# Tuning a nanobody against a fungal glutaredoxin domain

The target was a glutaredoxin domain-containing protein from Sordariomycetes.

Target sequence: MAEISQKVQQIIDDNAVVVFSKSYCPYCRQTKKTLDDLNTVYELLELDQIRMFSSSSSEQVLTAAADGSDIQDALEVISGQRTVPNVYIKQKHIGGNSDVQSLKSAGKLQNLLKEAGAVKAAKL

Starting nanobody, numbered sequentially rather than by an antibody scheme: QVQLQESGGGLVQAGGSLRLSCVASGRTSSDSAFVWFRQAPGKERKFVAAILLGDTYYAESVKGRFTISRDNAKNTVHLQMNSLKPEDTAVYYCHSEDDGRKAEYWGKGTQVTVSS

The predicted pose of the binder on its target:
Amino acid sequence: MAEISQKVQQIIDDNAVVVFSKSYCPYCRQTKKTLDDLNTVYELLELDQIRMFSSSSSEQVLTAAADGSDIQDALEVISGQRTVPNVYIKQKHIGGNSDVQSLKSAGKLQNLLKEAGAVKAAKL
Amino acid sequence: QVQLQESGGGLVQAGGSLRLSCVASGRTSSDSAFVWFRQAPGKERKFVAAILLGDTYYAESVKGRFTISRDNAKNTVHLQMNSLKPEDTAVYYCHSEDDGRKAEYWGKGTQVTVSS
């Protein structure tokens, strides 16, 4: 538990935006679509696939030590939230899909992502 | 609480069509997500399709052949399955989610068998 929590915290610390996700979850898909539409660079961990398929270096760091449920337990300790999507921007816990959509609706999401340095530059 | 009941499965020849239904009893809302999964014998349960607030999502293996839809008046979700292949043979499960929380509601499944 402490080792897993340290690895999860390191992933949060090393990335401007982190999305803890499950590949089949429609709320996770909505969050990813929202970030993709805003040209966001984010670290993605698909917790339902972490032991079978690692699509990022962060997932690879976790595969030897944890499964998705262990990571969700660590996230609950770190953030107070066990559910996915679980979103961090610039090391701050944003929350789930409803929190991301609320920031978008309030007109605050894009600026928060830009301040985190997570928005891809337009071609030029 | 939500209870889910699937129907519409059966035996069909390759190239044929089936329409699965999932009737939700109990309280649901328009922002509840519905997901179809399938499980072939000896295999893991796999995502097929989902619908949330009118947005639809599909596994690549079924994209263009399957269509998910929701009838809020009848509290029913459908999976229209066209151009069926033997590899679509599985038990199909209806699943309901609320607001990114852990999946709490599953149907008992309906068998789809596609013969060559």

All structures and binding effects here are computed predictions, and it would take experiments to confirm them.

## Round 1: D99I/G100M

With D99I/G100M in CDR3, the nanobody was predicted to bind worse than the starting design. An acid and a flexible glycine had given way to hydrophobic side chains, but neither design had a reliable position on the target, so no contacts explained the loss. The start remained the parent, the best design so far and the basis for the next swap.

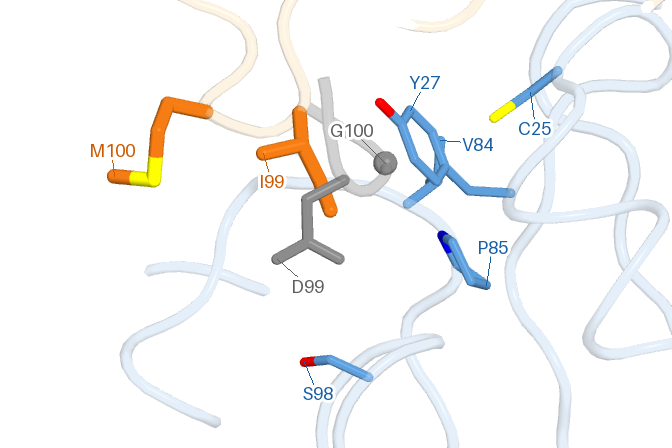
D99I/G100M near target Cys25, Tyr27, Val84 and Ser98, with old side chains in gray, new ones in orange and target residues in blue. These views use one predicted model apiece and draw its polar contacts as dashes; only those that persist from model to model count as bonds in the text.

## Round 2: K102F

The CDR3 swap K102F weakened the modelled interaction. It traded a flexible, positively charged side chain for an aromatic ring. The binding geometry stayed uncertain, leaving open whether the lost charge or the added ring mattered.

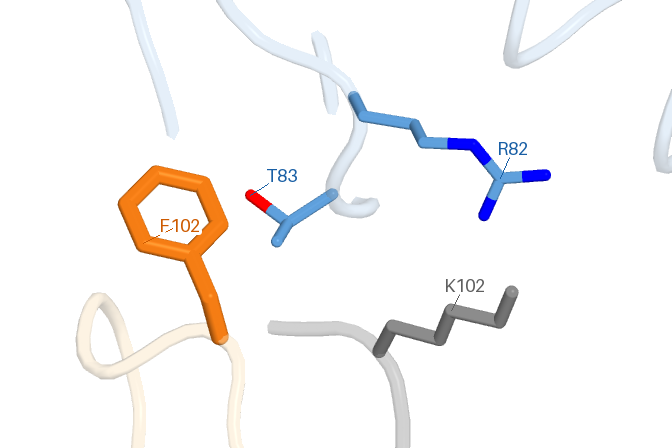
K102F beside target Arg82 and Thr83, with the old binder superimposed on the new pose.

## Round 3: E97Q/D99L

The pair E97Q/D99L came out behind the parent in the prediction. CDR3 lost two negative charges, one to an amide and one to a hydrocarbon. No dependable arrangement emerged, and the loss could not be assigned to either swap.

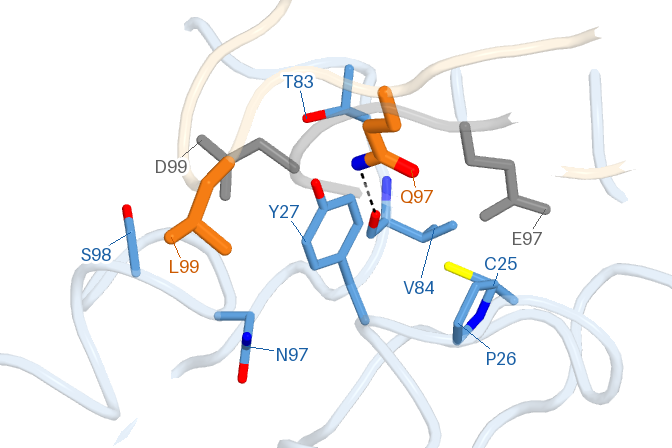
E97Q/D99L with target residues including Cys25, Pro26, Tyr27, Asn97 and Ser98.

## Round 4: R101H

Predicted binding was worse after R101H, also in CDR3. Histidine is shorter than arginine and mostly uncharged at neutral pH, but the complex was too poorly defined to connect either difference to a contact.

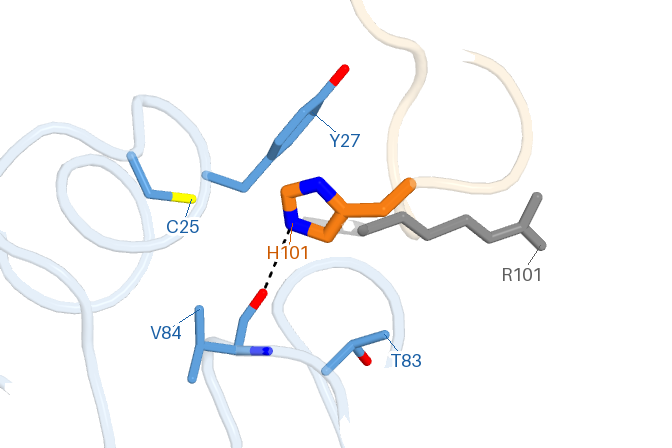
R101H with target Cys25, Tyr27, Thr83 and Val84.

## Round 5: D99Y

When D99Y was made alone, the modelled interaction got weaker. Tyrosine offers a broad ring and a hydroxyl, often useful at antibody interfaces, yet placing it in CDR3 did not settle the nanobody on the target.

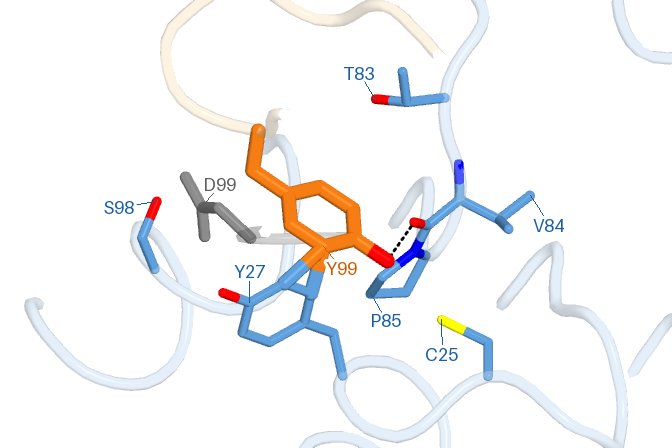
D99Y among target Cys25, Tyr27, Val84, Pro85 and Ser98.

## Round 6: A33F/D99W

Combining CDR1 and CDR3 swaps in A33F/D99W gave a design predicted to bind worse. Both positions gained large aromatic groups. Crowding was a possible cause, though there was no trustworthy structure to check it against.

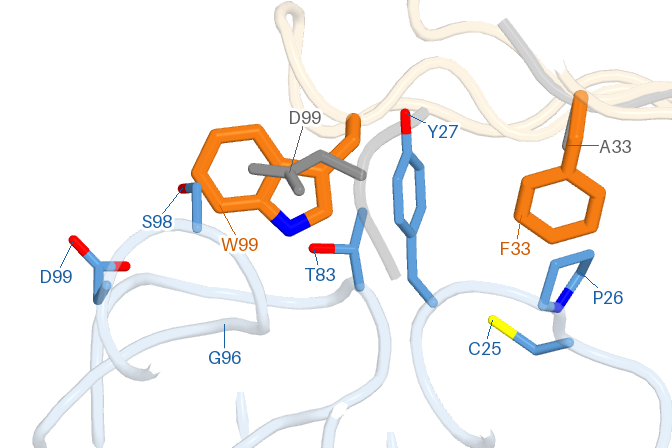
A33F/D99W near target Pro26, Tyr27, Gly96 and Ser98, with the old binder overlaid on the new pose.

## Round 7: D99H

The swap D99H fell behind the parent in the prediction. Histidine kept this CDR3 position polar, but the placement remained unresolved. Together with the tyrosine result, this suggested that aspartate's small size or charge was useful here.

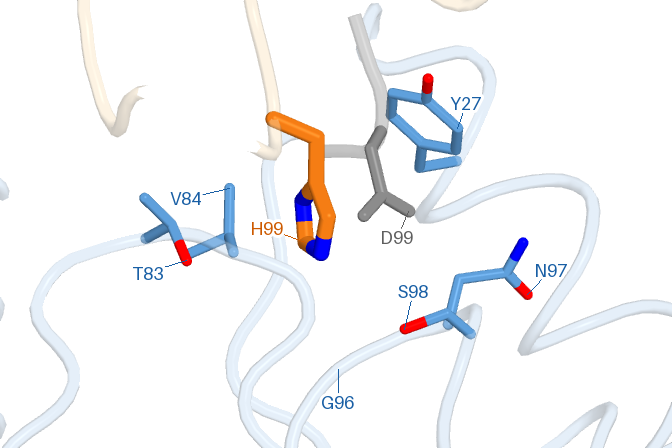
D99H with target Tyr27, Gly96, Asn97 and Ser98 among the residues shown.

## Round 8: Y57A

In CDR2, Y57A left predicted binding about the same, and the parent was retained. Removing a whole aromatic ring usually tests its contribution, but with neither design docked convincingly, the result said little about what the ring could do in a formed interface.

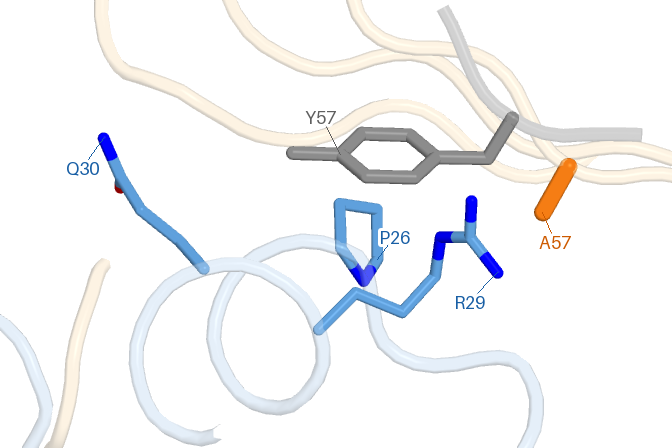
Y57A beside target Pro26, Arg29 and Gln30.

## Round 9: D99G/R101L

The modelled interaction became weaker with D99G/R101L. The swaps removed opposite charges from CDR3 and gave its backbone more freedom. With the geometry still uncertain, their effects could not be explained or separated.

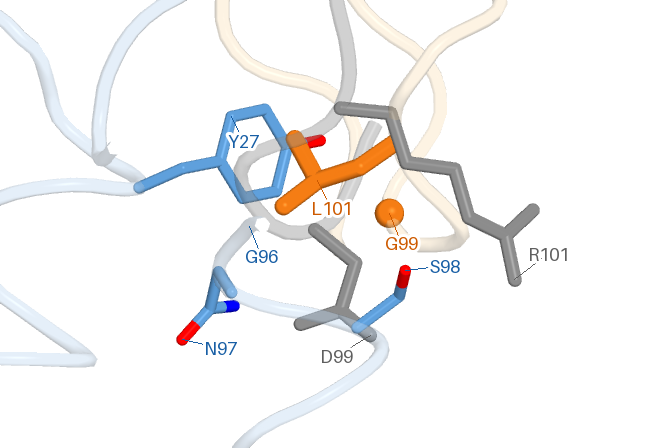
D99G/R101L near target Tyr27, Gly96, Asn97 and Ser98, with the old binder superimposed on the new pose.

## Round 10: E97M

The CDR3 swap E97M strengthened the modelled interaction, and this design became the parent. Where the glutamate version had no reliable placement, binder Met97 lay against Tyr24 and Cys25 in a target loop. Methionine is flexible and nonpolar, so it plausibly suited an aromatic, sulfur-containing patch where burying a carboxylate would be costly.

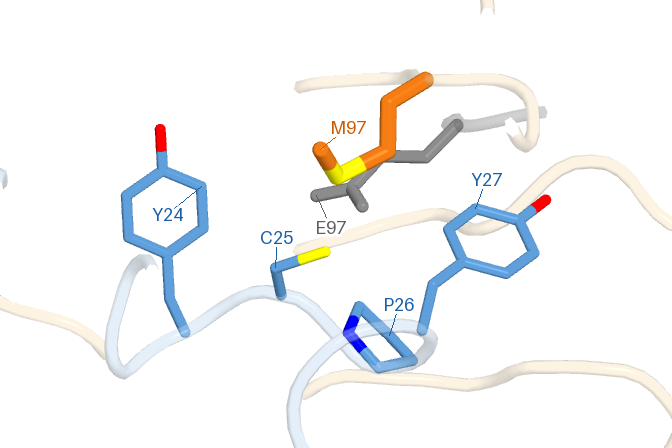
E97M with target Tyr24, Cys25, Pro26 and Tyr27.

## Round 11: S32N

Adding S32N in CDR1 made no appreciable difference to predicted binding, and it was not kept. Serine and asparagine both only grazed target Tyr27. Exchanging small, neutral polar groups at the edge of the interface apparently changed little.

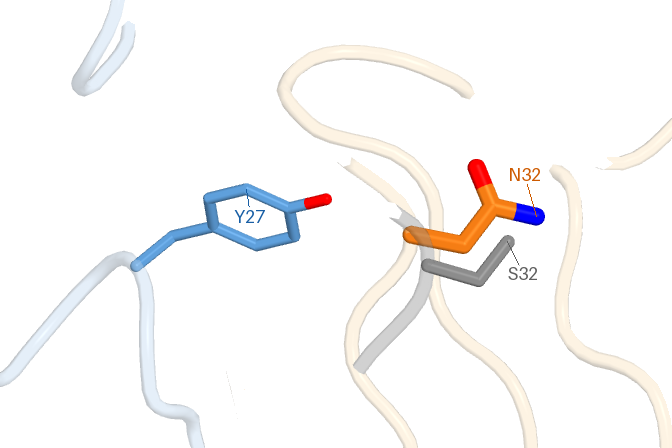
S32N beside target Tyr27.

## Round 12: T28I

With T28I in CDR1, the design came out far ahead in the prediction and became the parent, now carrying T28I/E97M. Neither threonine nor isoleucine made lasting contact with the target. The gains appeared elsewhere: binder Tyr57 settled against target Tyr24 and hydrogen-bonded to its backbone, while binder Asp99 came to rest against target Gly96.

Isoleucine keeps threonine's branched shape but lacks its hydroxyl. It may have altered how CDR1 sat and thereby how the nanobody approached the target, although the contacts did not reveal a mechanism.

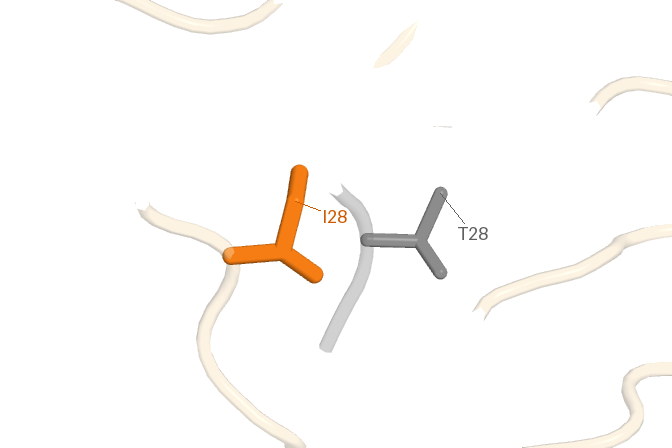
T28I, with no target residue near enough to be shown.

## Round 13: D99P

The CDR3 swap D99P made the modelled interaction far weaker. In the parent, binder Asp99 nestled against target Tyr27, Gly96 and Asn97, hydrogen-bonding to the backbone of Asn97 and Ser98 and to the Ser98 side chain. Proline kept only the Tyr27 contact. Binder Tyr57 also lost its hold on target Tyr24, and binder Met97 lost the contact it had in the parent with target Tyr27.

Target Asn97 and Ser98 lay at the start of a helix, where exposed backbone NH groups typically welcome a carboxylate. Proline's side chain cannot accept hydrogen bonds. A preference for aspartate would also fit the earlier losses whenever this position was changed.

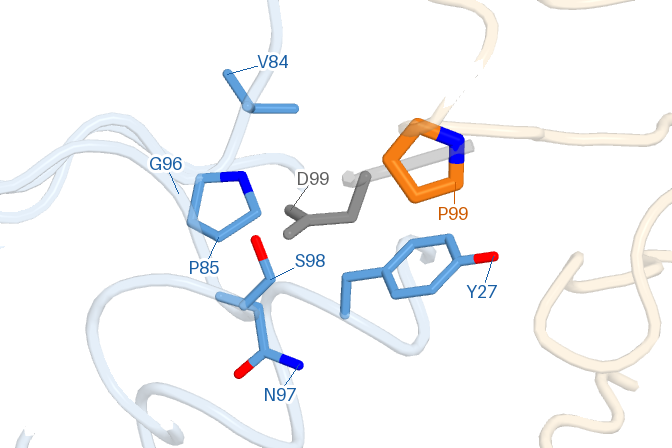
D99P with target Tyr27, Val84, Pro85, Gly96, Asn97 and Ser98.

## Round 14: S32D

After S32D in CDR1, the nanobody was predicted to bind far worse. Aspartate, like serine, merely brushed target Tyr27. The backbone of binder Asp99 gained a hydrogen bond to that tyrosine, but Asp99 parted from target Gly96, and binder Tyr57 lost both its packing and its hydrogen bond with target Tyr24.

These were the contacts that had arrived with T28I. Since the local contact hardly changed, the new charge may have shifted the binder's seating in this particular sequence.

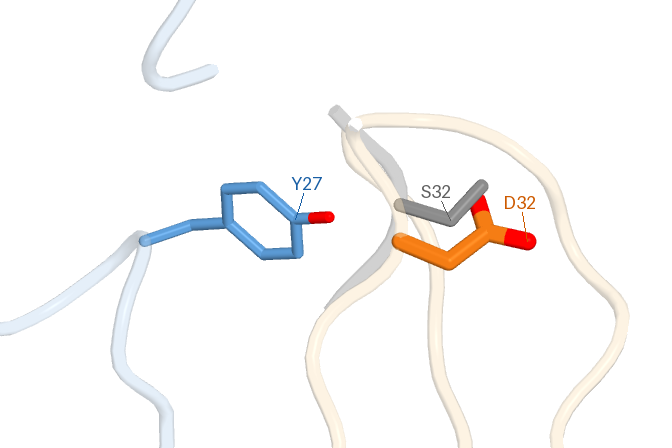
S32D beside target Tyr27.

## Round 15: V35I/E104Q

The pair V35I/E104Q, in CDR1 and CDR3, came out far behind in the prediction. Binder Val35 had rested on target Tyr24, and the larger isoleucine reached Pro26 as well. Binder Glu104 had skimmed target Gln72 and Arg82, whereas glutamine skimmed only Arg82. Binder Leu52 also gained contact with target Gln30.

Extra packing therefore did not guarantee improvement. Isoleucine might have strained a close fit, or glutamine might have lost an attraction to the target's arginine, but neither swap was tested alone.

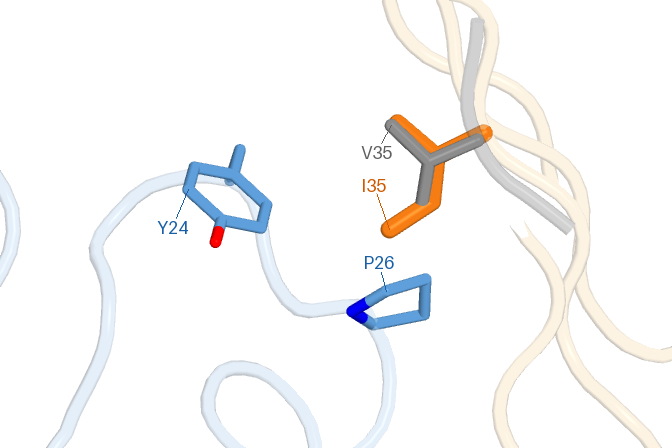
The V35I swap with target Tyr24 and Pro26.

## Round 16: A33G

Predicted binding was far worse with A33G in CDR1. Binder Ala33 had fitted against target Pro26 and Tyr27 while its backbone hydrogen-bonded to Tyr27. Glycine preserved the bond but lost the packing, and a new contact between binder Met97 and target Pro26 did not make up for it. Alanine's methyl group probably filled a small space, and it may also have restrained the backbone.

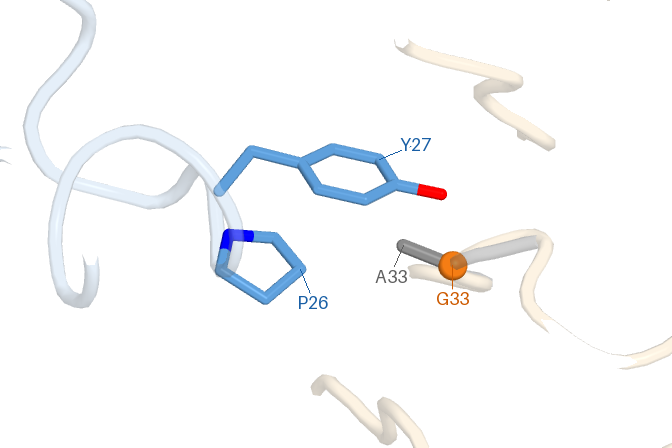
A33G next to target Pro26 and Tyr27.

## Round 17: D98I

The modelled interaction got much weaker with D98I in CDR3. Both the old and new residues made only glancing contact with target Tyr27. Farther away, binder Val35 and Tyr57 lost their packing against target Tyr24, and the Tyr57 hydrogen bond disappeared. Binder Asp98 may have supported a loop shape that a branched hydrophobic residue could not maintain.

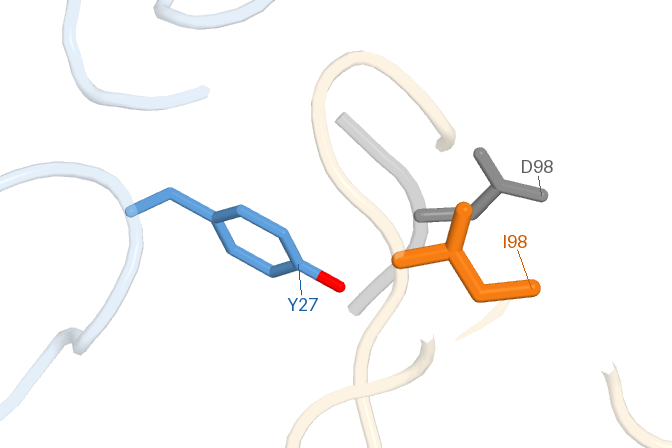
D98I beside target Tyr27.

## Round 18: S32D/G100A

The pair S32D/G100A, in CDR1 and CDR3, came out ahead in the prediction and became the parent. Before and after, binder position 32 only brushed target Tyr27 and binder position 100 only brushed target Ser98, so direct contacts did not explain the gain.

S32D alone had fallen far behind the same parent, so adding G100A reversed the predicted outcome in that background. Alanine may have steadied CDR3 by limiting backbone freedom. G100A was never tried alone, leaving it unknown whether Asp32 helped or was merely tolerated.

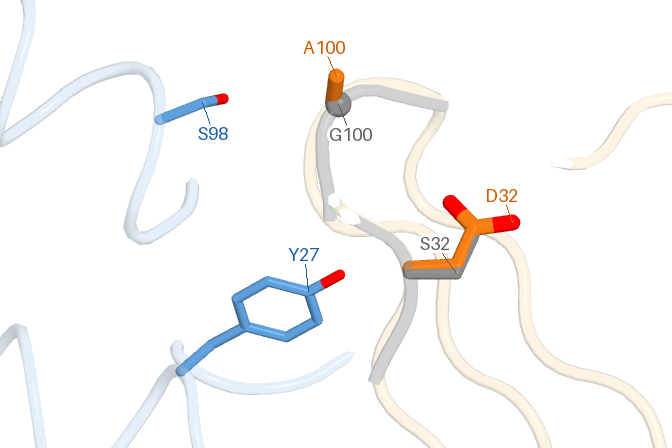
S32D/G100A with target Tyr27 and Ser98.

## The resulting design: T28I/S32D/E97M/G100A

The best design overall carried T28I/S32D/E97M/G100A. It was predicted to bind far better than the start, with a confidently modelled interface.

Final sequence: QVQLQESGGGLVQAGGSLRLSCVASGRISSDDAFVWFRQAPGKERKFVAAILLGDTYYAESVKGRFTISRDNAKNTVHLQMNSLKPEDTAVYYCHSMDDARKAEYWGKGTQVTVSS

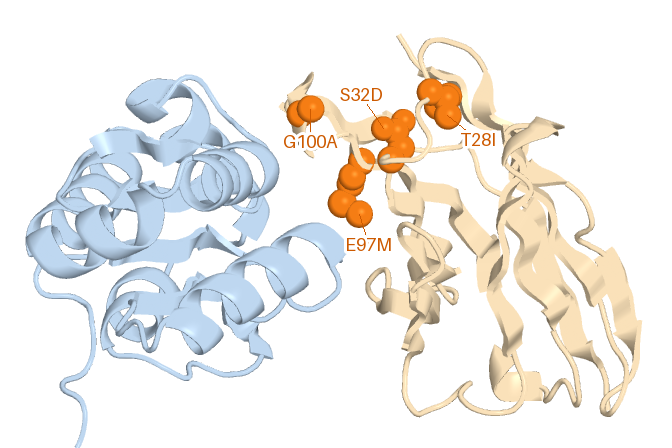
The whole final complex, with the target in pale blue, the binder in pale orange and the side chains changed from the start as orange spheres.

## What this target wants from a binder

The predictions favored a closely fitted nonpolar and aromatic surface around target Tyr24, Pro26 and Tyr27. Binder Val35, Tyr57 and the framework residues Phe37 and Phe47 gathered around Tyr24. Tyr57 also hydrogen-bonded to that residue's backbone and leaned on target Pro26 and Arg29. Although it seemed dispensable before the interface formed, its separation from Tyr24 accompanied several large predicted losses.

Binder Ala33 and Leu52 covered target Pro26 and Tyr27, and binder Met97 ended up against Tyr27, which also hydrogen-bonded with the backbones of binder Asp31, Ala33 and Met97. The favored side chains were a small methyl group at position 33 and a flexible hydrophobic one at position 97.

The neighboring polar patch favored charged partners. Binder Asp99 engaged the helix beginning at target Asn97 and Ser98, while binder Lys102 lay along target Gln81 and formed a salt bridge with the target's own Asp99. Every design that replaced either binder residue was predicted to bind worse.

Away from the main contacts, the predictions favored isoleucine at binder position 28, aspartate at 98 and alanine at 100 alongside Asp32, probably through loop shape. They argued against trimming Ala33 to glycine, introducing Asp32 alone, combining V35I with E104Q, or trading the aspartates of CDR3 for hydrophobic bulk.